The target is nuclear transport factor 2 from Peronosporaceae.

Target sequence: MSAEDVAKAFVQHYYTTFDTNRAGLASLYQDVSNLSWEGQMQTGQQAIVAKLQGLPAVRHEFPTVDIQPSTSGNAMIIFVQGKMQIEDNNPIQFTQVFQLVAHQPGQYYIHNDVFRLQYG

Starting minibinder sequence: GPAGLVSPGENRERLREYDALRDRLRELYELMQHMSPEEREEYAAEARRVYDEAKAIAKVHKPSRRASQENIRLLMATSA

The two are predicted to dock like this:
């Protein structure tokens, strides 16, 4: 499975899980993981999942995905651009960057996660 | 003029109220940056109440797109 195939499957899984079974995101983060959510830092699996579970209801739409392997060879950078509908509001644009790191072949976790809403 | 033309005074007052609620939401956000998750819980509940009040005004008096987007951003930042 190519890095591109892994990244596309990850993005599909991430946002489907985020929108429909958000507690299920816990398995993607580790104690060493970091999330920057609109500049607010969360470190470690528990803090990250607590932040995400506390967010309002959302539906992600139309992600554009760019993928690059990192220099280490066991990680990849995934850049996502799309729209979110947050509760009953009109959709708003967002960007998100993931660094996926392989524990072992074929098993990735999110090491760094950076999220920003985009002003229209 | 007719009562419909005089309504702009009410609209301006309600939008000033909306702006004050947005300032309060921003203040709650700033306070929460220095709190533990446990301390933030009560402030997040207050931020939700402030957001809901502002949203009720927005449904009738239609603040600018930029102001509405800022409120959404602050809701996301102050949740949990």
């Amino acid at each position: 499975m190519s890095a591109e195939d892994v990244a596309k499957a990850f993005v599909q899984h991430y946002y489907t899980t985020f929108d429909t079974n958000r507690a299920g995101l816990a398995s993607l983060y580790q104690d060493v993981s970091n999330l920057s959510w609109e500049g607010q830092m969360q470190t470690g699996q528990q803090a990250i999942v607590a932040k995400l579970q506390g967010l309002p209801a959302v539906r992600h739409e139309f992600p554009t995905v760019d993928i690059q392997p990192s220099t280490s060879g066991n990680a990849m950078i995934i850049f996502v651009q799309g729209k979110m509908q947050i509760e009953d509001n009109n959709p708003i644009q967002f960007t998100q960057v993931f660094q996926l790191v392989a524990h072992q072949p074929g098993q990735y976790y999110i090491h760094n996660d950076v999220f920003r809403l985009q002003y229209g | 003029g007719p009562a419909g033309l005089v309504s702009p005074g009410e609209n301006r007052e309600r939008l000033r109220e909306y702006d004050a609620l947005r300032d309060r939401l921003r203040e709650l956000y700033e306070l929460m940056q220095h709190m533990s998750p446990e301390e933030r819980e009560e402030y997040a509940a207050e931020a939700r109440r402030v957001y809901d009040e502002a949203k009720a005004i927005a449904k009738v008096h239609k603040p600018s797109r930029r102001a509405s987007q800022e409120n959404i951003r602050l809701l996301m930042a102050t949740s949990a």

All structures and effects on binding described here are computed predictions, not measurements.

## Mutant 1

With the starting binder as the current lead, is the predicted effect of Q69N and I72V on affinity positive, negative, or null? Roughly null. On the binder's third helix, Asn69 still touches target Ile92 but loses glutamine's hydrogen bond to the backbone of target Gly120. Val72 keeps target Ile86 and Asn89 and adds Ile92, so the shorter side chains appear to be tolerated.

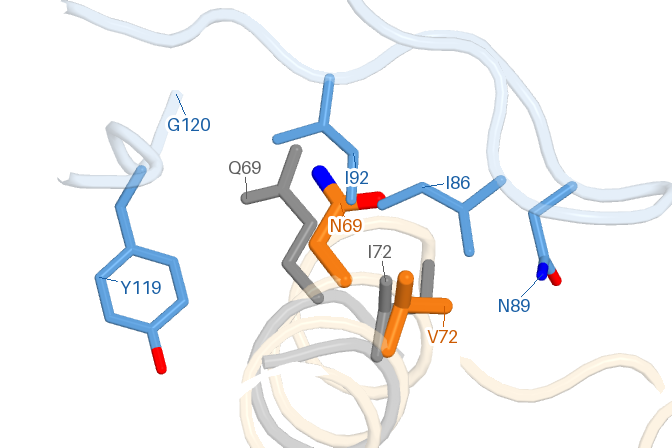
Q69N and I72V near target Ile86, Asn89 and Ile92, with old side chains gray, new ones orange and target residues blue. Only one of the repeated predictions is pictured each time, with dashes for its possible hydrogen bonds; only those that persist from model to model count as bonds in the text.

## Mutant 2

Which direction does predicted affinity move with L75A and M76Q? Sharply downward. In the current lead, Leu75 rests on target Pro56, while Met76 lies among target Trp37, Leu55, Pro56, Ile86 and Leu117. The mutant cannot be placed reliably. Shrinking one hydrophobic side chain and making its neighbor polar probably leaves this greasy patch poorly covered.

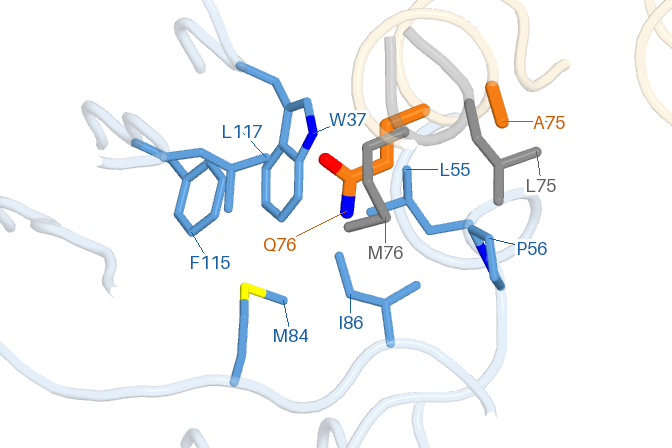
L75A and M76Q beside target Trp37, Leu55, Pro56 and Ile86.

## Mutant 3

How does predicted affinity change with K55L and Q69Y? It falls steeply. Lys55, on the binder's second helix, forms a salt bridge with target Asp88 and a hydrogen bond to Asn89; leucine can make neither. Tyr69 lies against target Ile92, Tyr119 and Gly120 without glutamine's hydrogen bond. The lost polar contacts may outweigh the added packing.

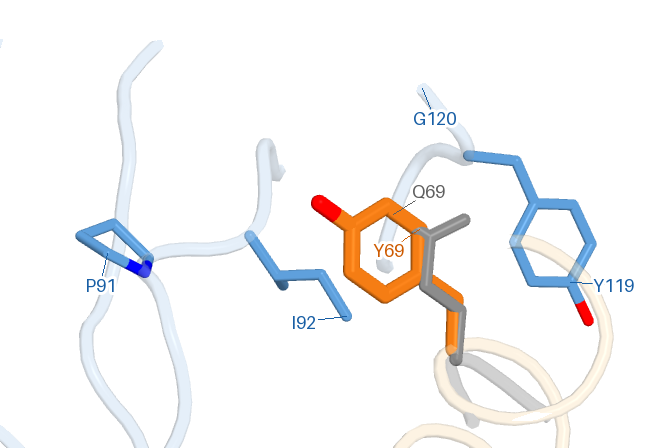
Q69Y with target Ile92, Tyr119 and Gly120.

## Mutant 4

How would you describe the predicted impact of Q33L and S79V on binding? Negative. Position 33, on the binder's first helix, only grazes the target either way. Ser79, in the binder's closing loop, touches target Leu55 and hydrogen-bonds through its backbone to Lys51, whereas valine merely brushes them. That looser fit may explain the decline, although binder Met76 gains a backbone hydrogen bond to target Trp37.

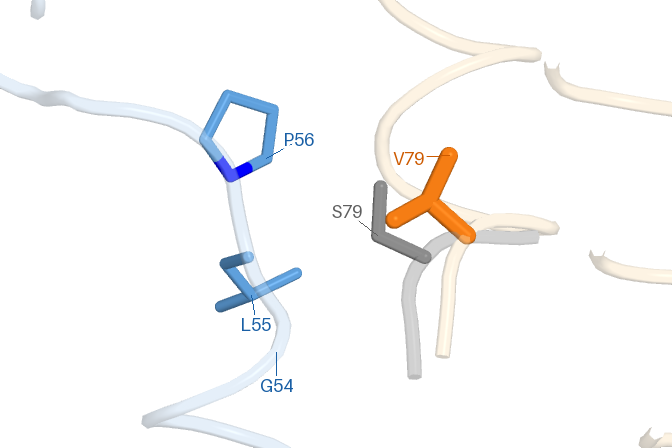
S79V near target Gly54, Leu55 and Pro56.

## Mutant 5

How do L75A and A77P alter the modelled interaction between binder and target? It is greatly diminished, and no dependable bound arrangement emerges. Alanine removes the leucine that covers target Pro56. Proline replaces Ala77, whose backbone hydrogen-bonds to target Lys51, and may distort the helix because it lacks an amide hydrogen. Either could be responsible.

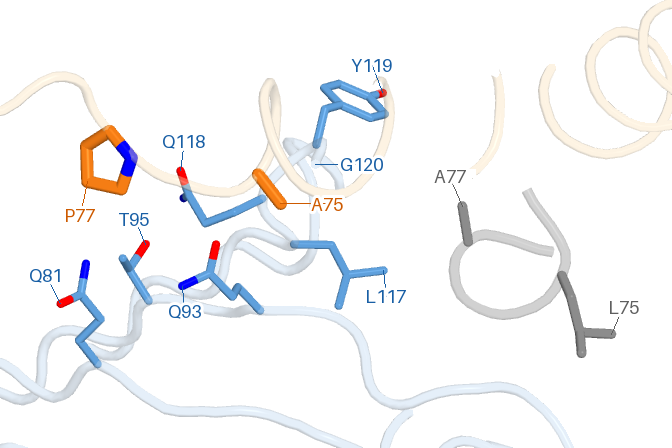
L75A and A77P, with the mutant laid onto the earlier design's pose and target Gln93, Leu117 and Tyr119 among the residues drawn.

## Mutant 6

What is the predicted binding outcome of R48K and R65Q? A large reduction. On the binder's second helix, Lys48 retains arginine's salt bridge with target Glu87. On the third, Gln65 gives up arginine's contact with target Gly120. These modest differences do not explain so large a drop.

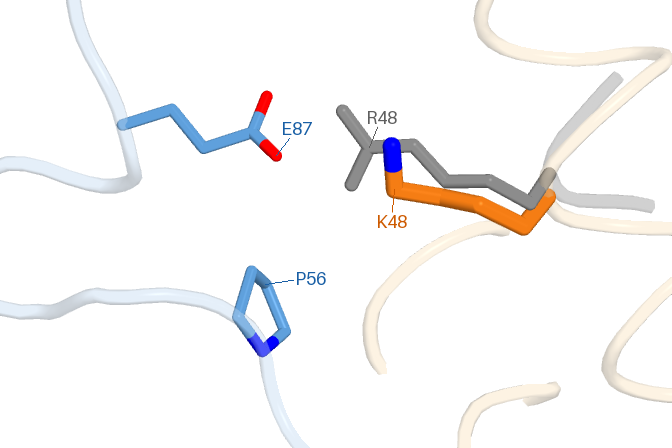
R48K with target Pro56 and Glu87.

## Mutant 7

Do K55R and Q69M have a positive, negative, or null effect on predicted affinity? Essentially null. Binder Arg55 preserves the salt bridge with target Asp88 and hydrogen-bonds to its backbone instead of to Asn89. Met69 trades the hydrogen bond to target Gly120 for packing against Tyr119. Binder Lys59 also pairs with Asp88, while Arg73 loses packing against target Glu38 and Leu117. Gains and losses seem to cancel.

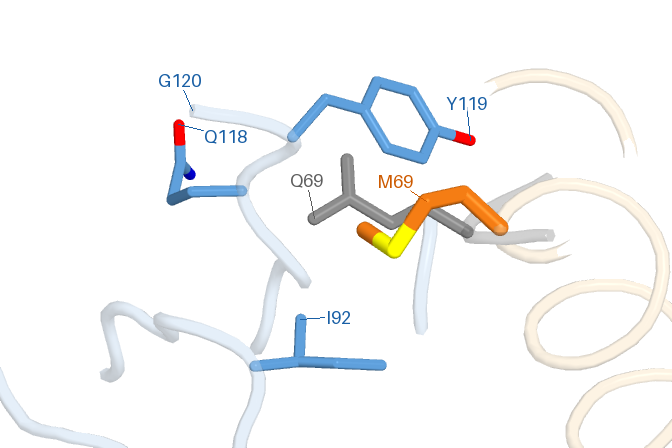
Q69M beside target Ile92, Tyr119 and Gly120.

## Mutant 8

Which way does predicted affinity move with Q69H and M76I? Downward. Binder His69 reaches target Tyr119 but drops the hydrogen bond to Gly120. Ile76 shifts toward target Glu38 and Phe115, leaving Leu55 and Pro56. A side chain branched close to the backbone may fit this patch less well than flexible methionine, though its effect is not isolated.

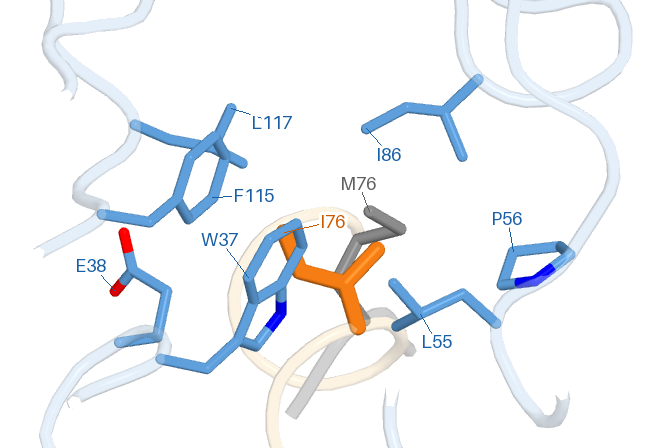
M76I among target Trp37, Leu55, Pro56 and Phe115.

## Mutant 9

What change in predicted affinity results from K55F and I72Y? It plummets, and the mutant finds no convincing placement. Phenylalanine cannot replace binder Lys55's polar bonds to target Asp88 and Asn89. Tyrosine may also be too bulky where Ile72 fits against target Ile86 and Asn89. Both substitutions face the same target loop, so either could disrupt the fit.

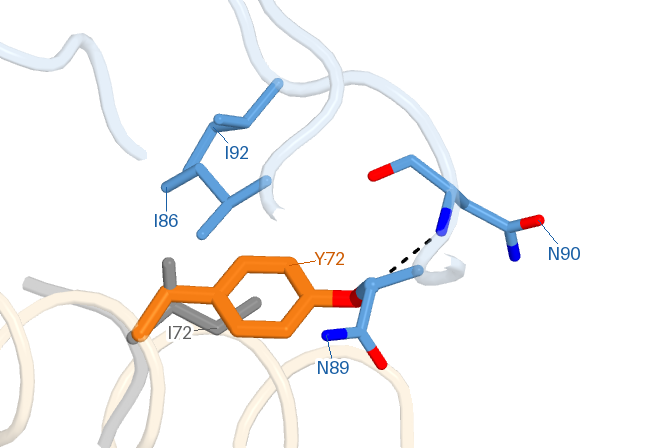
I72Y with target Ile86, Asn89 and Ile92.

## Mutant 10

What impact are Q69G and M76L expected to have on binding? Negligible, most likely. Binder Gly69 only skims target Ile92 and Tyr119, suggesting that glutamine is dispensable. Leu76 loses target Leu117 but keeps Trp37, Leu55, Pro56 and Ile86, so leucine appears an adequate hydrophobic stand-in. Binder Lys59 also gains a salt bridge with target Asp88.

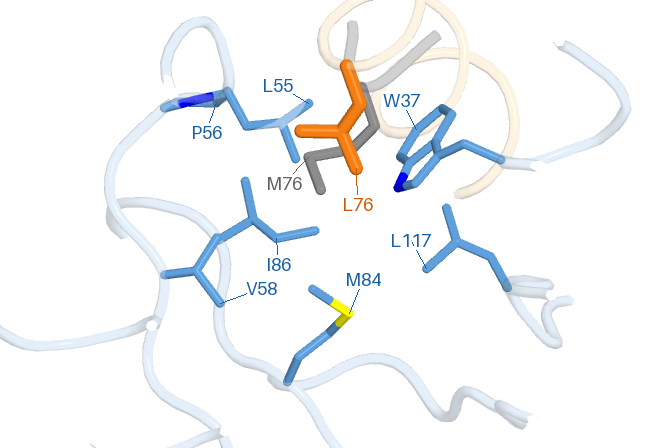
M76L among target Trp37, Leu55, Pro56 and Ile86.

## Mutant 11

How do R65E and A80V alter the predicted interaction? It is enhanced, and this mutant becomes the current lead. Glu65 leaves target Gly120 and just brushes Asn90. At the binder's tip, Val80 lightly touches target Ala50 and Gly54, where alanine rests against Gly54. Neither contact explains the gain, but a new salt bridge between binder Lys59 and target Asp88 may contribute.

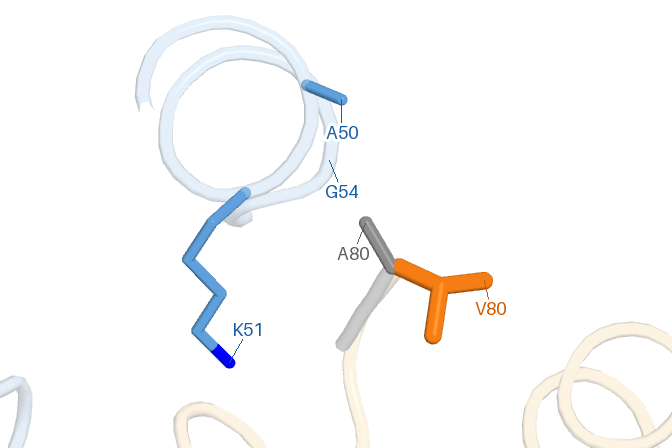
A80V near target Ala50, Lys51 and Gly54.

## Mutant 12

What is the modelled binding outcome of Y29F and L75Y? A severe reduction. Position 29, on the binder's first helix, hardly meets target Gln40 with either ring. Tyr75 still contacts target Pro56, but binder Lys55 loses its hydrogen bond to Asn89 and pairs with Glu87. The larger ring may disturb the fit nearby, although the contacts explain the drop only partly.

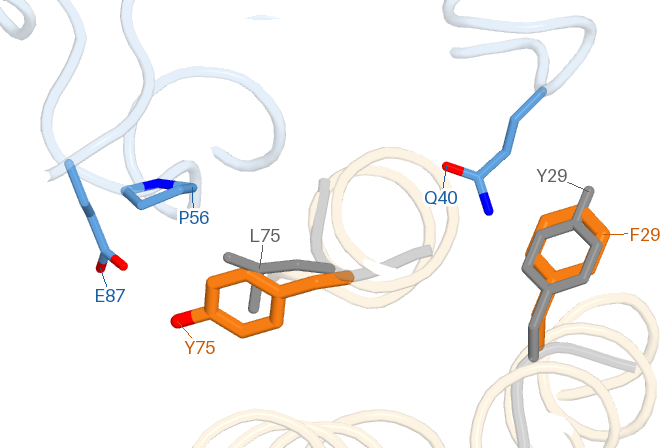
L75Y and Y29F with target Gln40, Pro56 and Glu87.

## Mutant 13

Is the predicted effect of M76A and V80A positive, negative, or null? Negative. Binder Ala76 retains only target Trp37, abandoning Leu55, Pro56 and Ile86, presumably because a methyl group cannot span the patch. Restored Ala80 touches target Lys51 and Gly54, and binder Lys59 loses its salt bridge with Asp88. Undoing A80V may share responsibility.

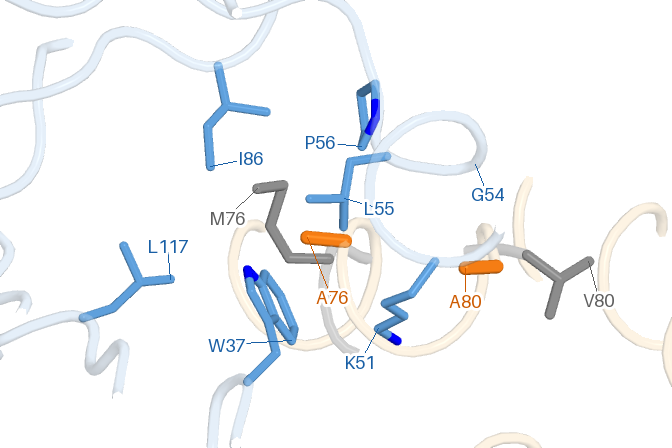
M76A and V80A near target Trp37, Gly54, Leu55 and Ile86.

## Mutant 14

Where does predicted affinity go with R48Y and I72R? Far downward, with no trustworthy model of the complex. Tyrosine removes the charge with which binder Arg48 pairs with target Glu87. Arginine at 72 puts a long, charged side chain where isoleucine meets target Ile86. Both are plausible mismatches.

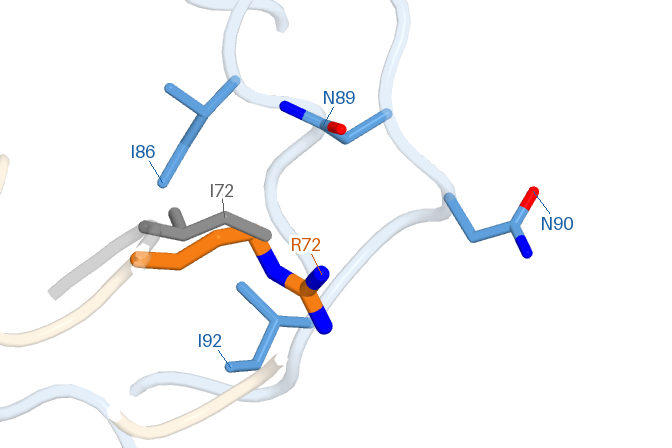
I72R beside target Ile86, Asn89 and Ile92.

## Mutant 15

How does predicted affinity respond to N71L and A77Y? It rises, and both substitutions pass into the current lead. Binder position 71 makes no lasting target contact before or after. Ala77 offers only a backbone hydrogen bond, to target Gln40 in the preceding lead, whereas Tyr77 packs against target Trp37 and Glu38 and hydrogen-bonds to Glu38. A ring with a hydroxyl seems suited to this mixed surface, though Leu71 could help indirectly.

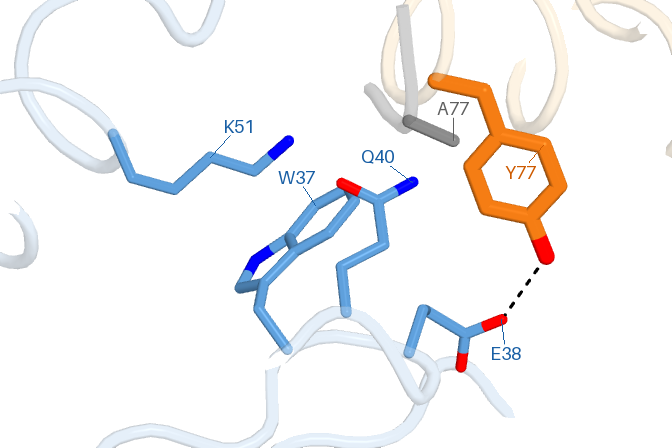
A77Y with target Trp37, Glu38 and Gln40.

## Mutant 16

How would you describe the expected impact of Q69W and I72V on binding? Positive, and this mutant becomes the current lead. Binder Trp69 spreads across target Ile92, Gln118 and Tyr119, hydrogen-bonding to the backbone of Gln118 instead of Gly120. Val72 keeps target Ile86 and Asn89, and binder Arg66 replaces Arg73 against Tyr119. Since I72V brings no gain alongside Q69N, tryptophan's broad ring and hydrogen-bond donor are the likelier cause.

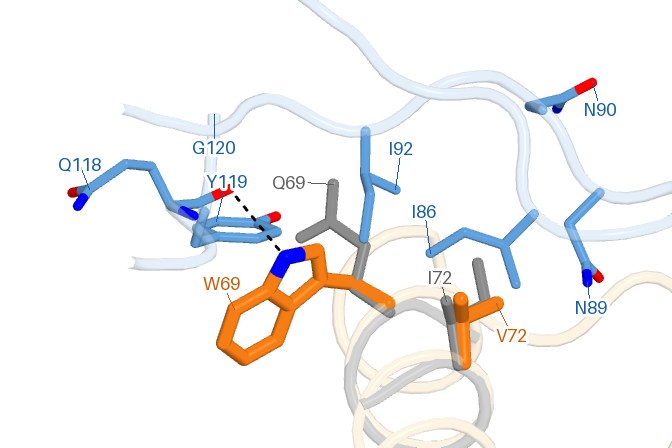
Q69W and I72V with target Ile86, Ile92, Gln118 and Tyr119.

## Mutant 17

What do R48K and L75I do to the predicted interaction? It is strongly diminished. Binder Lys48 now scarcely reaches target Glu87, though Ile75 still meets Pro56. Binder Tyr51 gains a hydrogen bond to Glu87, but Lys55 and Trp69 lose theirs to target Asn89 and Gln118. These conservative substitutions may shift the whole binder slightly.

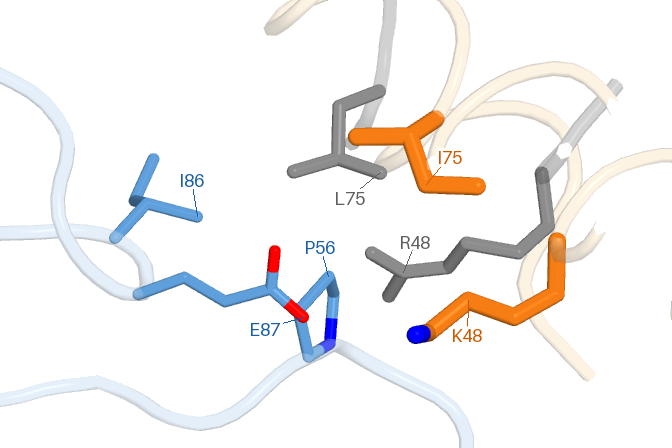
L75I and R48K near target Pro56, Ile86 and Glu87.

## Mutant 18

What is the expected binding outcome of Y29F and S79T? A reduction. Binder Phe29, like tyrosine, only grazes target Gln40. Thr79 keeps target Pro56 and adds a hydrogen bond to the backbone of Gly54, but loses Leu55. Threonine branches like valine, so this position may favor a smaller side chain; the contacts alone do not settle it.

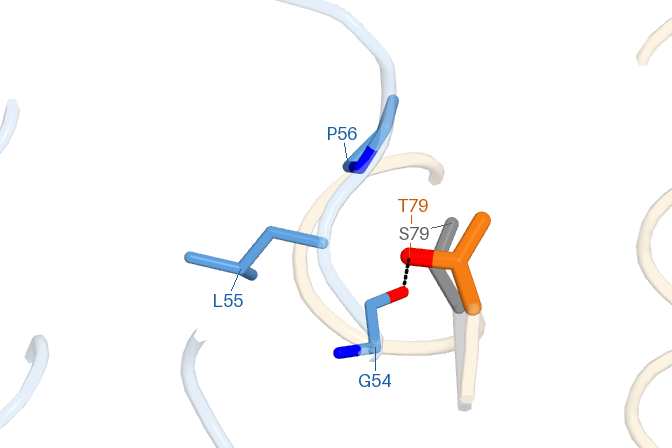
S79T beside target Gly54, Leu55 and Pro56.

## The resulting design

Mutant 16 is the best overall, carrying R65E, Q69W, N71L, I72V, A77Y and A80V. Its interface is modelled with confidence, and it is predicted to bind far better than the starting design.

Final sequence: GPAGLVSPGENRERLREYDALRDRLRELYELMQHMSPEEREEYAAEARRVYDEAKAIAKVHKPSERASWELVRLLMYTSV

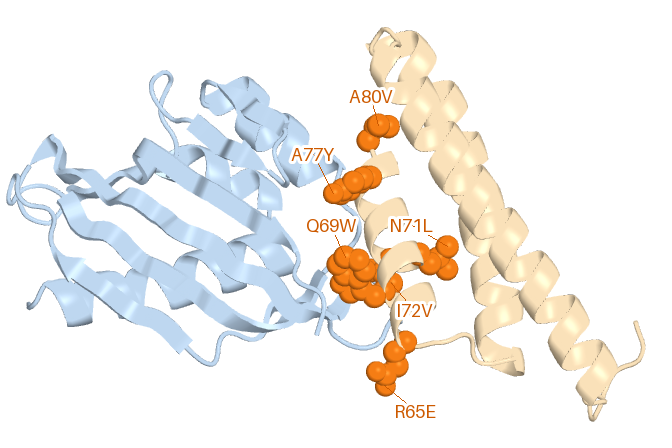
The final complex, with the target pale blue, the binder pale orange and side chains that differ from the start as orange spheres.

The predictions favor a third helix that covers the target's hydrophobic surface. That means methionine or leucine at binder position 76 against target Trp37, Leu55, Pro56 and Ile86, leucine at 75 against Pro56, and compact valine or isoleucine at 72. They also favor flanking aromatics that hydrogen-bond: Trp69 toward target Gln118, and Tyr77 toward Glu38.

Around this core, the favored design answers acidic residues with positive charges: binder Arg48 meets target Glu87, Lys59 meets Asp88, and Arg73 meets Glu38. Binder Tyr51 and Lys55 hydrogen-bond to target Asn89, and small Ser79 sits against Leu55 and Pro56.

The predictions argue against replacing Arg48 or Leu75, even conservatively, and against hydrophobic residues at 55, bulk or charge at 72, alanine, glutamine or isoleucine at 76, proline at 77, and branching at 79. Because every mutant pairs substitutions, each of these preferences remains an inference.